# A nanobody interface with a HIRAN domain-containing protein

The target was a HIRAN domain-containing protein from Paenibacillaceae.

Target sequence: MGSSGIGSFGDLKTPSNNELCLRTMKEVLLEEVSLSQYFGNHTDVPPKNHPVEVSSSTINGRIVVISSNNLEIIGYMPSRFSYLLGCMKKGHNYVGNVIFSTNVPIPKVMVNLDAN

Starting nanobody, with each chain numbered sequentially as shown: DVQLVESGGGLVQPGGSLRLSCAASGFTFSTANMGWFRQAPGKEREFIGAISSSGDRTQYAVSEKGRFTISRDNSKNTLYLQMNSLRPEDTAVYYCAAQTRGTGSVRLARYYDYWGQGTLVTVSS

Computed backbone of the complex, before any changes:
């Protein structure tokens, strides 16, 4: 099957959805922070302004947010962001920073992410 | 004394492949994040990609997606860059770099504390 979409990517099927891949994602609360590599290594969460990005690879089909500083896993994107899988196949990257984090009563990390 | 020594550069035809190596000594390689950068004449140094100290995570510049693969062998203290489908615009000096203190983004050259001397890759007919 040849390309039926727009651009140089042979698998693009729905050009009307390209706008989703460019959206800023604000105030995203990450999942499973207390079980993350970062928390295990630091016994703490990354502070406000810590640089983050979406990993180019998934873990068990889940989208992973990592520290840009050392590539440690901080947590997982909520399932409502599963559409990013297709976006990353098209070559989009997502970078941003921690906007809020706390250890109490349980570890939590909230991030903003922009298309890069 | 920390040393990073790149090798494997040379002349290659468009569409060809090349594998660069970076031999590391003088620091604990297995605890450092590693990056590859390149610099074409008259251009700024450009991030290619990075790999975590354990090798379990890699990240790449958007422009290199799918053509370049970073790997490492911690038992040999060696970092690798596999480059496929090479184009004339890939002509540059390629540098490996080590981030031994995680104080900033792996995408930014200023946060790497050790650098190799570079190896020249020329892609030309």
């Amino acid at each position: 099957m040849g390309s039926s979409g727009i651009g140089s990517f042979g698998d693009l099927k729905t050009p009307s959805n390209n706008e989703l891949c460019l959206r800023t994602m604000k105030e995203v609360l990450l999942e499973e922070v207390s079980l993350s590599q970062y928390f295990g290594n630091h016994t703490d969460v990354p502070p406000k302004n810590h640089p983050v990005e979406v990993s180019s690879s998934t873990i068990n089909g889940r989208i992973v947010v990592i520290s840009s500083n050392n590539l440690e896993i901080i947590g997982y994107m909520p399932s409502r962001f599963s559409y990013l899988l297709g976006c990353m196949k098209k070559g989009h990257n997502y970078v941003g920073n921690v906007i809020f984090s706390t250890n109490v009563p349980i570890p939590k990390v909230m991030v903003n992410l922009d298309a890069n | 004394d920390v040393q990073l020594v790149e090798s494997g550069g040379g002349l290659v035809q468009p569409g060809g492949s090349l594998r660069l190596s970076c031999a590391a000594s003088g620091f604990t390689f297995s605890t450092a994040n590693m990056g590859w950068f390149r610099q074409a004449p008259g251009k700024e140094r450009e991030f290619i990609g990075a790999i975590s100290s354990s090798g379990d995570r890699t990240q790449y510049a958007v422009s290199e997606k799918g053509r370049f693969t970073i790997s490492r062998d911690n038992s040999k203290n060696t970092l690798y860059l596999q480059m496929n489908s090479l184009r004339p615009e890939d002509t540059a000096v390629y540098y490996c770099a080590a981030q031994t203190r995680g104080t900033g983004s792996v995408r930014l050259a200023r946060y790497y504390d050790y650098w190799g001397q570079g190896t020249l890759v020329t892609v030309s007919s």

All structures and binding outcomes described here were computed, and none was measured.

## CDR2 and its neighbouring loops

The modelled complex suggested that the binder edits Q59N+S105N loosened binding relative to the starting design. In CDR2, binder Q59 had hydrogen-bonded to target E53 and S56 and to the backbone of target V54 and S56. In CDR3, binder S105 had bonded to target N69 through its own backbone. Asparagine keeps the amide of glutamine but is one carbon shorter, so it may have fallen short of those partners at position 59. The variant had no reliable pose, however, and neither edit could be singled out. The starting sequence remained the working design.

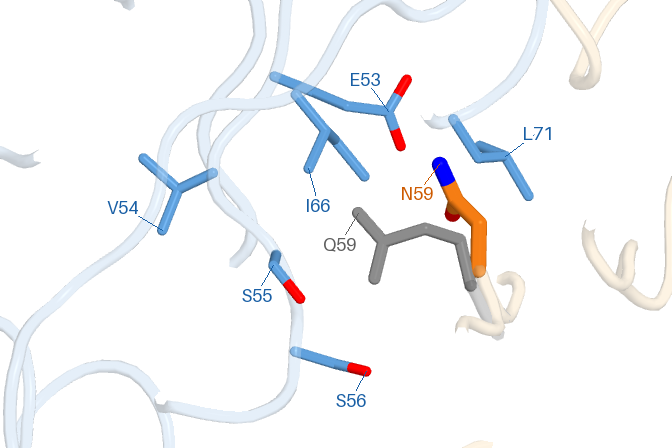
Q59N is overlaid on the earlier pose near target E53, V54 and S56, with the old side chain gray, the new one orange and target residues blue. Throughout, dashed lines are the polar contacts of just the one model drawn; some don't hold up in repeat predictions, and the text doesn't count them.

Q59Y+G102L seemed to hurt predicted binding and was set aside. Tyrosine put a rigid ring in place of the flexible amide at binder position 59, while leucine added bulk where binder G102 had only grazed target N69. Disruption of the glutamine's hydrogen bonds was a plausible cause, although the new contacts could not be established.

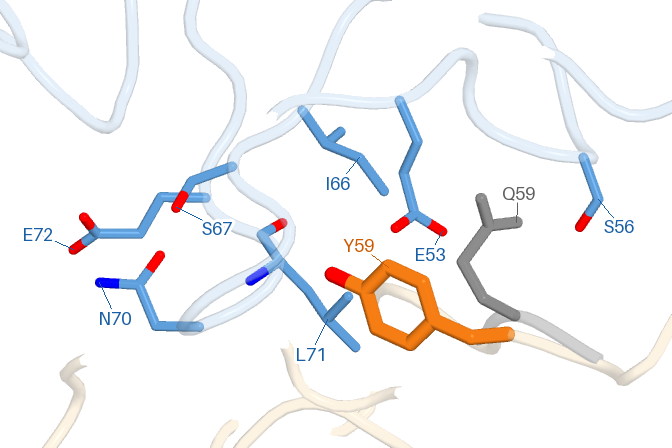
Q59Y is overlaid on the earlier pose among target E53, S56, I66 and L71.

Carrying R57N+Q59Y+G102F, the binder was predicted to bind worse than the working design. Binder R57 had hydrogen-bonded to target S55 and S57 and lain against target L71 and I73, so this variant replaced both of the main polar side chains that CDR2 presented. No dependable pose emerged, and the loss could not be divided among the edits.

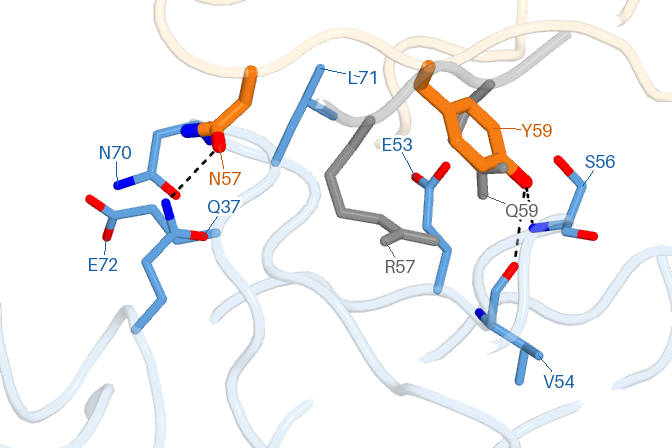
Q59Y and R57N are shown with target Q37, E53, S56, N70 and L71.

Our model estimated that N33P+G102K greatly boosted binding, and this variant became the working design. Binder N33, in CDR1, had only brushed target N69 and N70, and neither the new proline nor the lysine held a steady target contact. Elsewhere, binder R57 gained a hydrogen bond to the backbone of target L71, binder Q59 gained packing against target S56 and L71, and binder S52 lost its packing on that leucine. An indirect effect on loop shape was possible, but the contacts at the edited positions did not explain the gain.

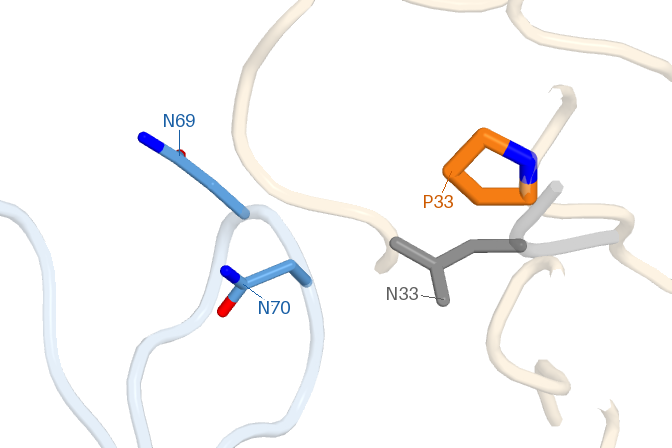
N33P is shown beside target N69 and N70.

## The surface around target L71

R57N+R107I, when placed in the working design, shifted predicted binding very unfavorably. Binder N57 still touched target L71, but exchanged the arginine's hydrogen bonds for bonds to target Q37 and the backbone of target N70. In CDR3, binder R107 had formed a salt bridge with target E53, whereas isoleucine could only pack against target E53 and N93. The pose moved, and binder Q59 also lost its hold on target E53. Depriving that carboxylate of polar side-chain partners may have cost more than its new bond to the backbone of binder V106 returned.

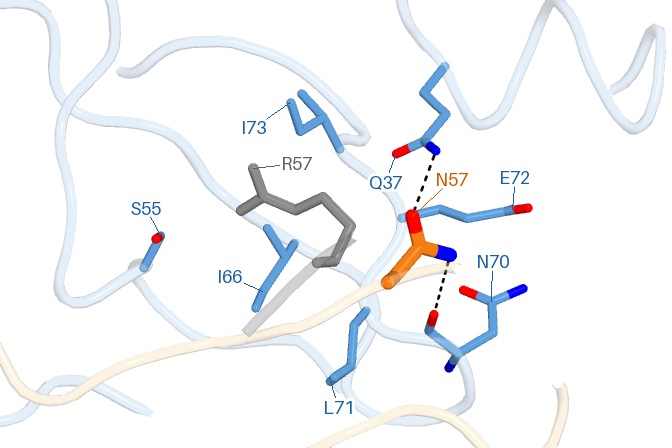
R57N is shown with target Q37, S55, N70, L71 and I73.

The modelled complex suggested that R57Q+V106Y loosened binding substantially against the working design. Binder Q57 kept the hydrogen bond to target S55 but lost the one to the backbone of target L71. Binder V106 had paired its backbone with that of target S68 and rested on target L71; tyrosine retained these contacts and added hydrogen bonds to target E53 and the backbone of target N69. The binder nevertheless shifted, and its Q59 lost packing against target E53 and S56. The larger ring may have gained its contacts at the expense of the surrounding fit.

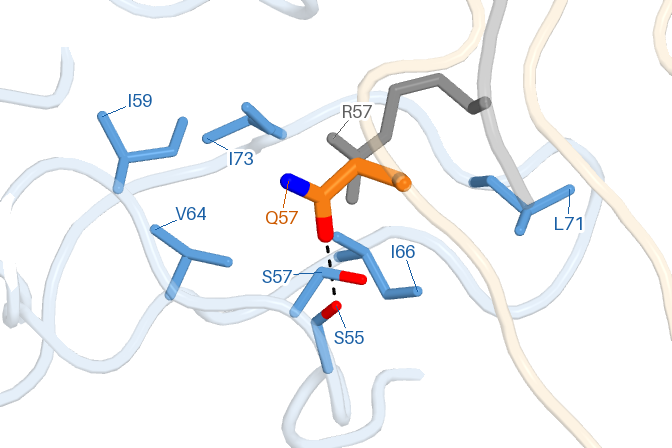
R57Q is shown among target S55, I66, L71 and I73.

S52I+T58S appeared to hurt predicted binding badly, and the working design was retained. Both binder residues had been marginal, with S52 close to target N70 and L71, and T58 close to target S56 and L71. A branched isoleucine may have needed more room than position 52 offered, but the variant could not be placed with confidence, and such faint contacts left the cause open.

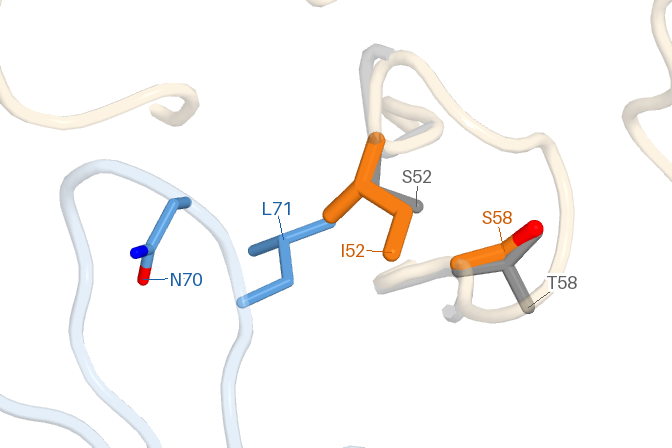
S52I and T58S are overlaid on the earlier pose beside target N70 and L71.

With P33N+R57N+T100V, the binder was predicted to bind better than the working design, and all three edits were carried forward. The restored binder N33 now hydrogen-bonded to the backbone of target S68 and N69. Binder N57 gave up the arginine's reach to target S55 and I73 and bonded to target Q37 and the backbone of target N70, while binder position 100 still had no steady contact. In the shifted pose, binder S52 met target L71, binder K102 met target N69, and binder Q59 traded its bond to target E53 for one to target S55.

Short amides can both donate and accept hydrogen bonds, which plausibly suited the backbone of this target loop. R57N had also appeared in variants with weaker predicted binding, so its value could not be separated from that of the accompanying edits.

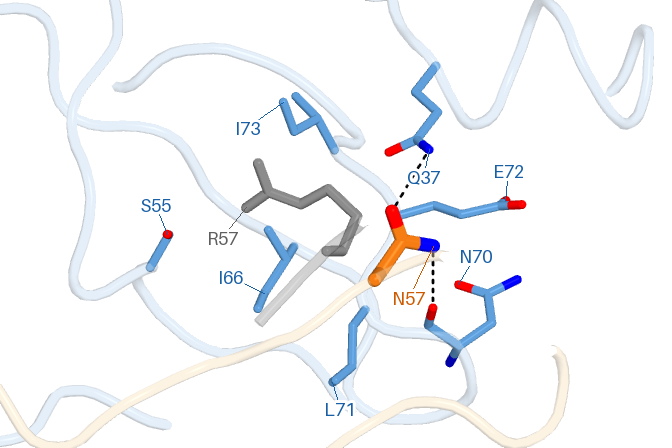
R57N is shown near target Q37, S55, N70 and L71.

## CDR3 and the strand bearing target E53

By our model's estimate, R107H boosted binding, and it joined the working design. Binder R107 had formed a salt bridge with target E53, hydrogen-bonded to target S56 and touched target N93. Histidine replaced the salt bridge with a hydrogen bond, kept the other contacts and added packing against target S56. Binder R110 also gained a hydrogen bond to target N116. Because the edit was made alone, it indicated that the salt bridge was dispensable here, perhaps because a compact polar ring fitted more closely while still satisfying the carboxylate.

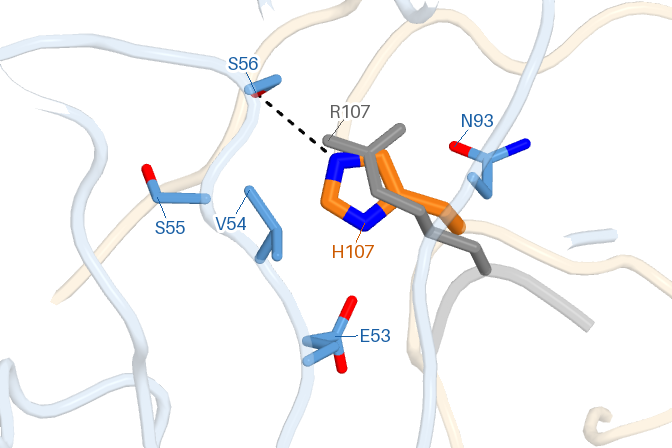
R107H is shown with target E53, S56 and N93.

Introducing I51L+S105Y into the working design moved predicted binding sharply for the worse. Binder position 51 stayed at the fringe of target L71. Binder S105 had by now come to hydrogen-bond to target E53 and pack against target E53 and V95. Tyrosine spread further, over target P51, V52 and G96, and bonded to the G96 backbone instead of E53. Binder N33 also lost its bond to target S68, and binder H107 its packing on target S56. The broader coverage apparently did not repay the lost polar contacts, although I51L may have contributed.

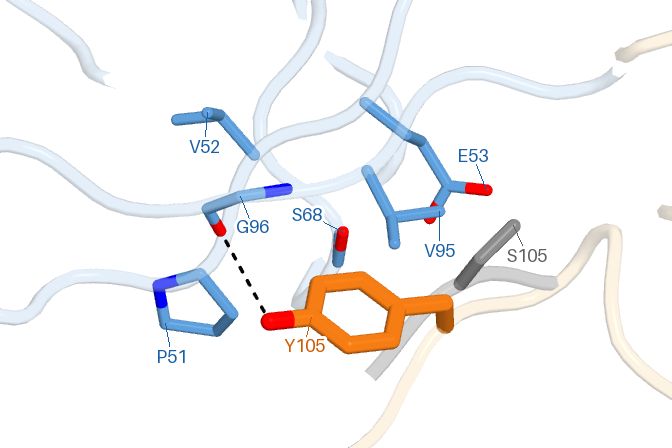
S105Y is shown among target P51, V52, E53, V95 and G96.

In the modelled complex, V106F loosened binding greatly compared with the working design. Like valine, binder F106 bonded through its backbone to target E53 and lay against target L71, and its ring added packing on target E53, I66 and S68. Around it, however, binder N33 lost its bond to target S68, binder S52 left target L71, and binder S105 left target V95. This single edit gave the clearest sign that extra bulk at position 106 could pry neighbouring contacts apart.

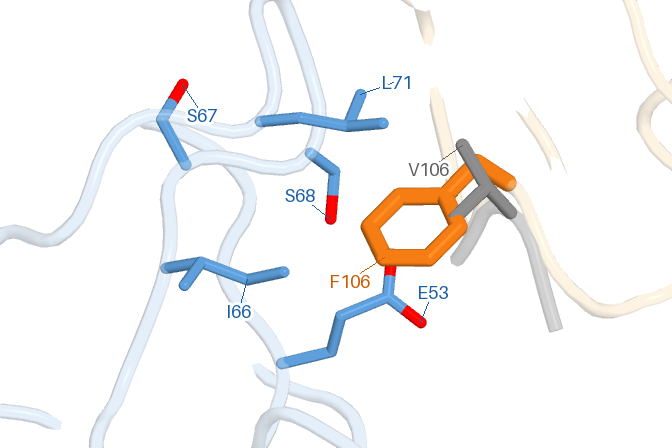
V106F is shown against target E53, I66, S68 and L71.

S105T+V106L+H107T seemed highly damaging to predicted binding and was not kept. Each of the replaced binder residues had hydrogen-bonded to target E53, V106 through its backbone. Although threonine is polar, it adds a branch at position 105 and has less reach than histidine at 107, while leucine enlarges 106. The outcome suggested that this segment depended on shape as well as polarity, but no trustworthy pose was available to confirm this.

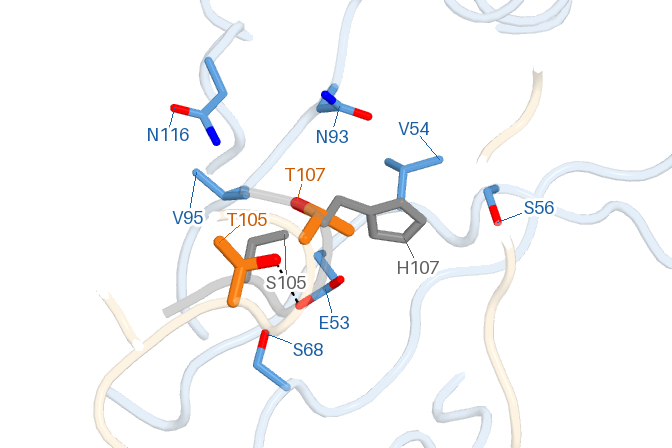
S105T and H107T are shown with target E53, S56, N93 and V95.

## The amide contacts and the flanks of CDR3

Carrying N57L+Q59L+S105H, the binder was expected to bind far worse than the working design. Leucine could reproduce neither the side-chain hydrogen bonds of binder N57 to target Q37 and N70 nor those of binder Q59 to target S55 and S56. Histidine also placed a ring where binder S105 had fitted against target E53. Any of these changes might have been responsible, and the binding mode was left unresolved.

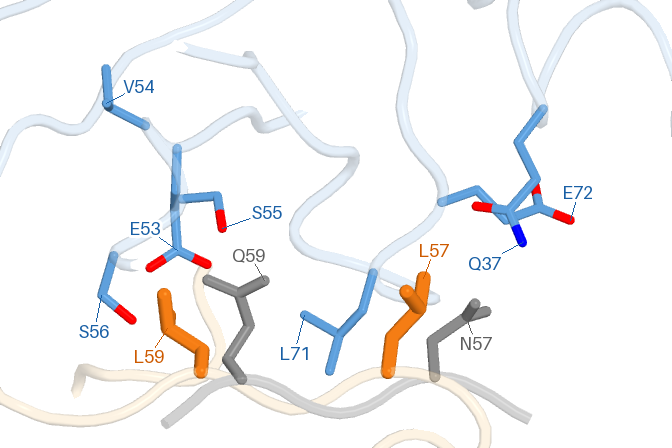
Q59L and N57L are shown near target Q37, S55, S56 and L71.

Our model estimated that N33E+Q59N diminished binding severely relative to the working design, and it gave no convincing pose. Binder N33 had bonded to the backbone of target S68 and N69, and a charged glutamate cannot donate hydrogen bonds as an amide does. Shortening binder Q59 again accompanied a loss, consistent with a need for glutamine's length, though neither edit was tested alone.

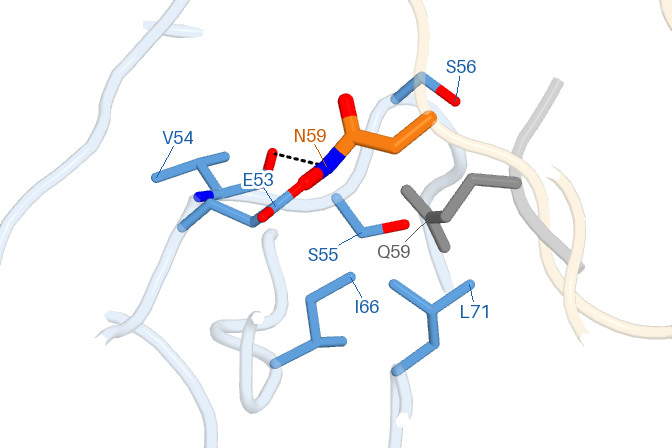
Q59N is shown with target E53, S55, S56 and I66.

N33S+L108K, when placed in the working design, produced a large unfavorable shift in predicted binding. Binder L108 had rested against target N93, V95 and N116, and lysine would have brought a charge next to the nonpolar valine. Serine at binder position 33 may also have been too short to bridge the backbone of target S68 and N69. Without a reliable structure, both explanations remained tentative.

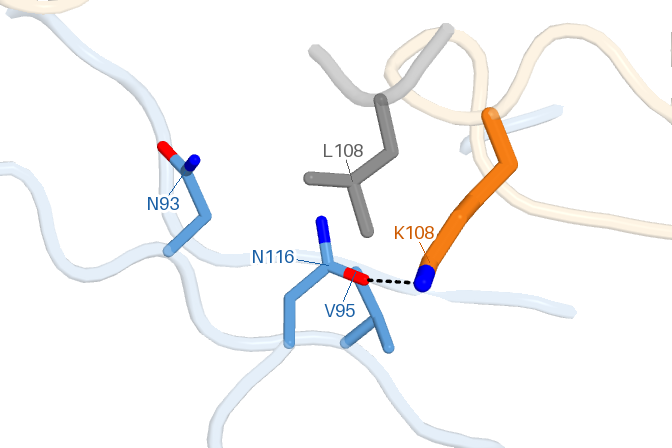
L108K is shown beside target N93, V95 and N116.

Modelling suggested that Q59Y+H107R+D113N loosened binding markedly against the working design, and the new contacts were uncertain. Tyrosine removed the binder amide that had served target S55 and S56, and H107R undid an edit that had been favorable on its own. Binder D113 had made no lasting target contact, so the other edits were the likelier causes.

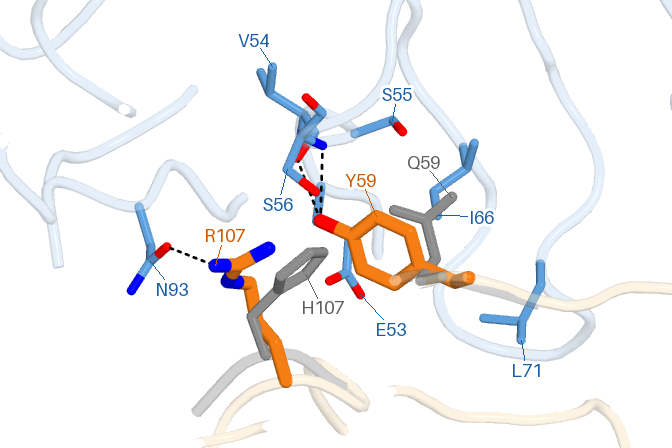
Q59Y and H107R are shown among target E53, S55, S56, I66 and N93.

N57L+G104L appeared to hurt predicted binding greatly, leaving the working design unchanged. Leucine at binder position 57 could in principle still have touched target L71, but lacked the amide that had bonded to target Q37 and N70. Binder G104 had skimmed target P51 and S68, and a side chain there may have crowded the target or restricted the bend of CDR3. No well-defined pose was obtained to distinguish these possibilities.

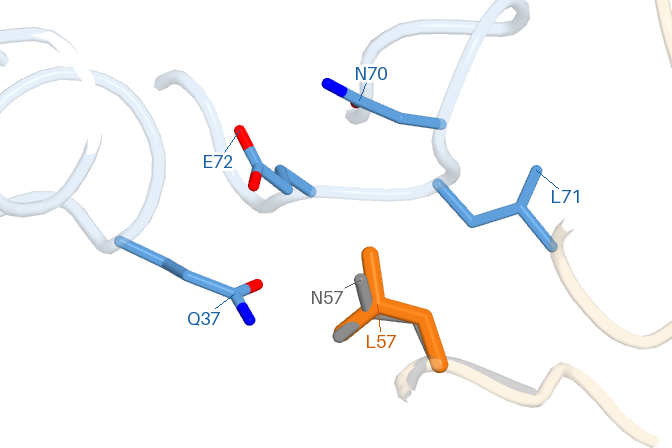
N57L is overlaid on the earlier pose near target Q37, N70, L71 and E72.

## The interface as a whole

The best design of the series differed from the start by R57N+T100V+G102K+R107H, with binder position 33 returned to asparagine. Its interface was modelled with confidence, and its predicted binding was far better than that of the starting design.

Final sequence: DVQLVESGGGLVQPGGSLRLSCAASGFTFSTANMGWFRQAPGKEREFIGAISSSGDNTQYAVSEKGRFTISRDNSKNTLYLQMNSLRPEDTAVYYCAAQVRKTGSVHLARYYDYWGQGTLVTVSS

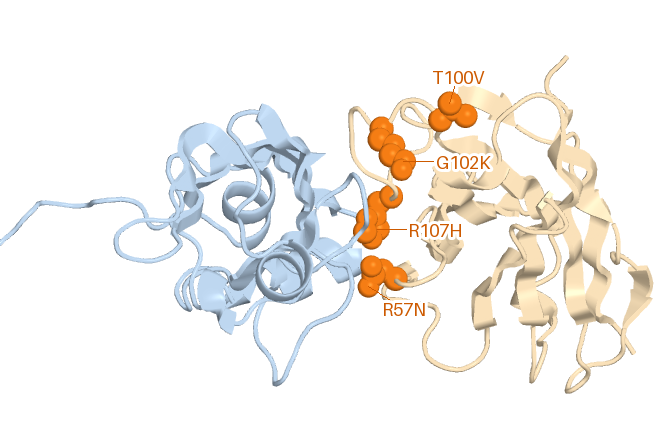
The final complex is shown with the target pale blue, the binder pale orange and the side chains that differ from the start as orange spheres.

The predictions favored a binder that met this target with compact, well-placed polar groups. Asparagines at binder positions 33 and 57 engaged the backbone of the target loop from S68 to N70, while glutamine at binder position 59 reached target S55 and S56. Target E53 was best served by serine at binder position 105, the backbone of 106 and histidine at 107. The favored packing came from modest side chains, with binder S52 and V106 against target L71, binder L108 against target V95, and the binder's framework V62 against target M88 and K89. Binder V100 and K102 arrived in improved variants, but their individual contributions were not established.

The predictions argued most directly against an aromatic ring at binder position 106. With less certainty, because the edits came in combination, they also disfavored replacing binder Q59, putting hydrophobic residues at 57 or 107, adding a charge at 108, and enlarging 52, 104 or 105. On this surface, they favored preserving the surrounding hydrogen bonds and fit over adding contacts through a larger side chain.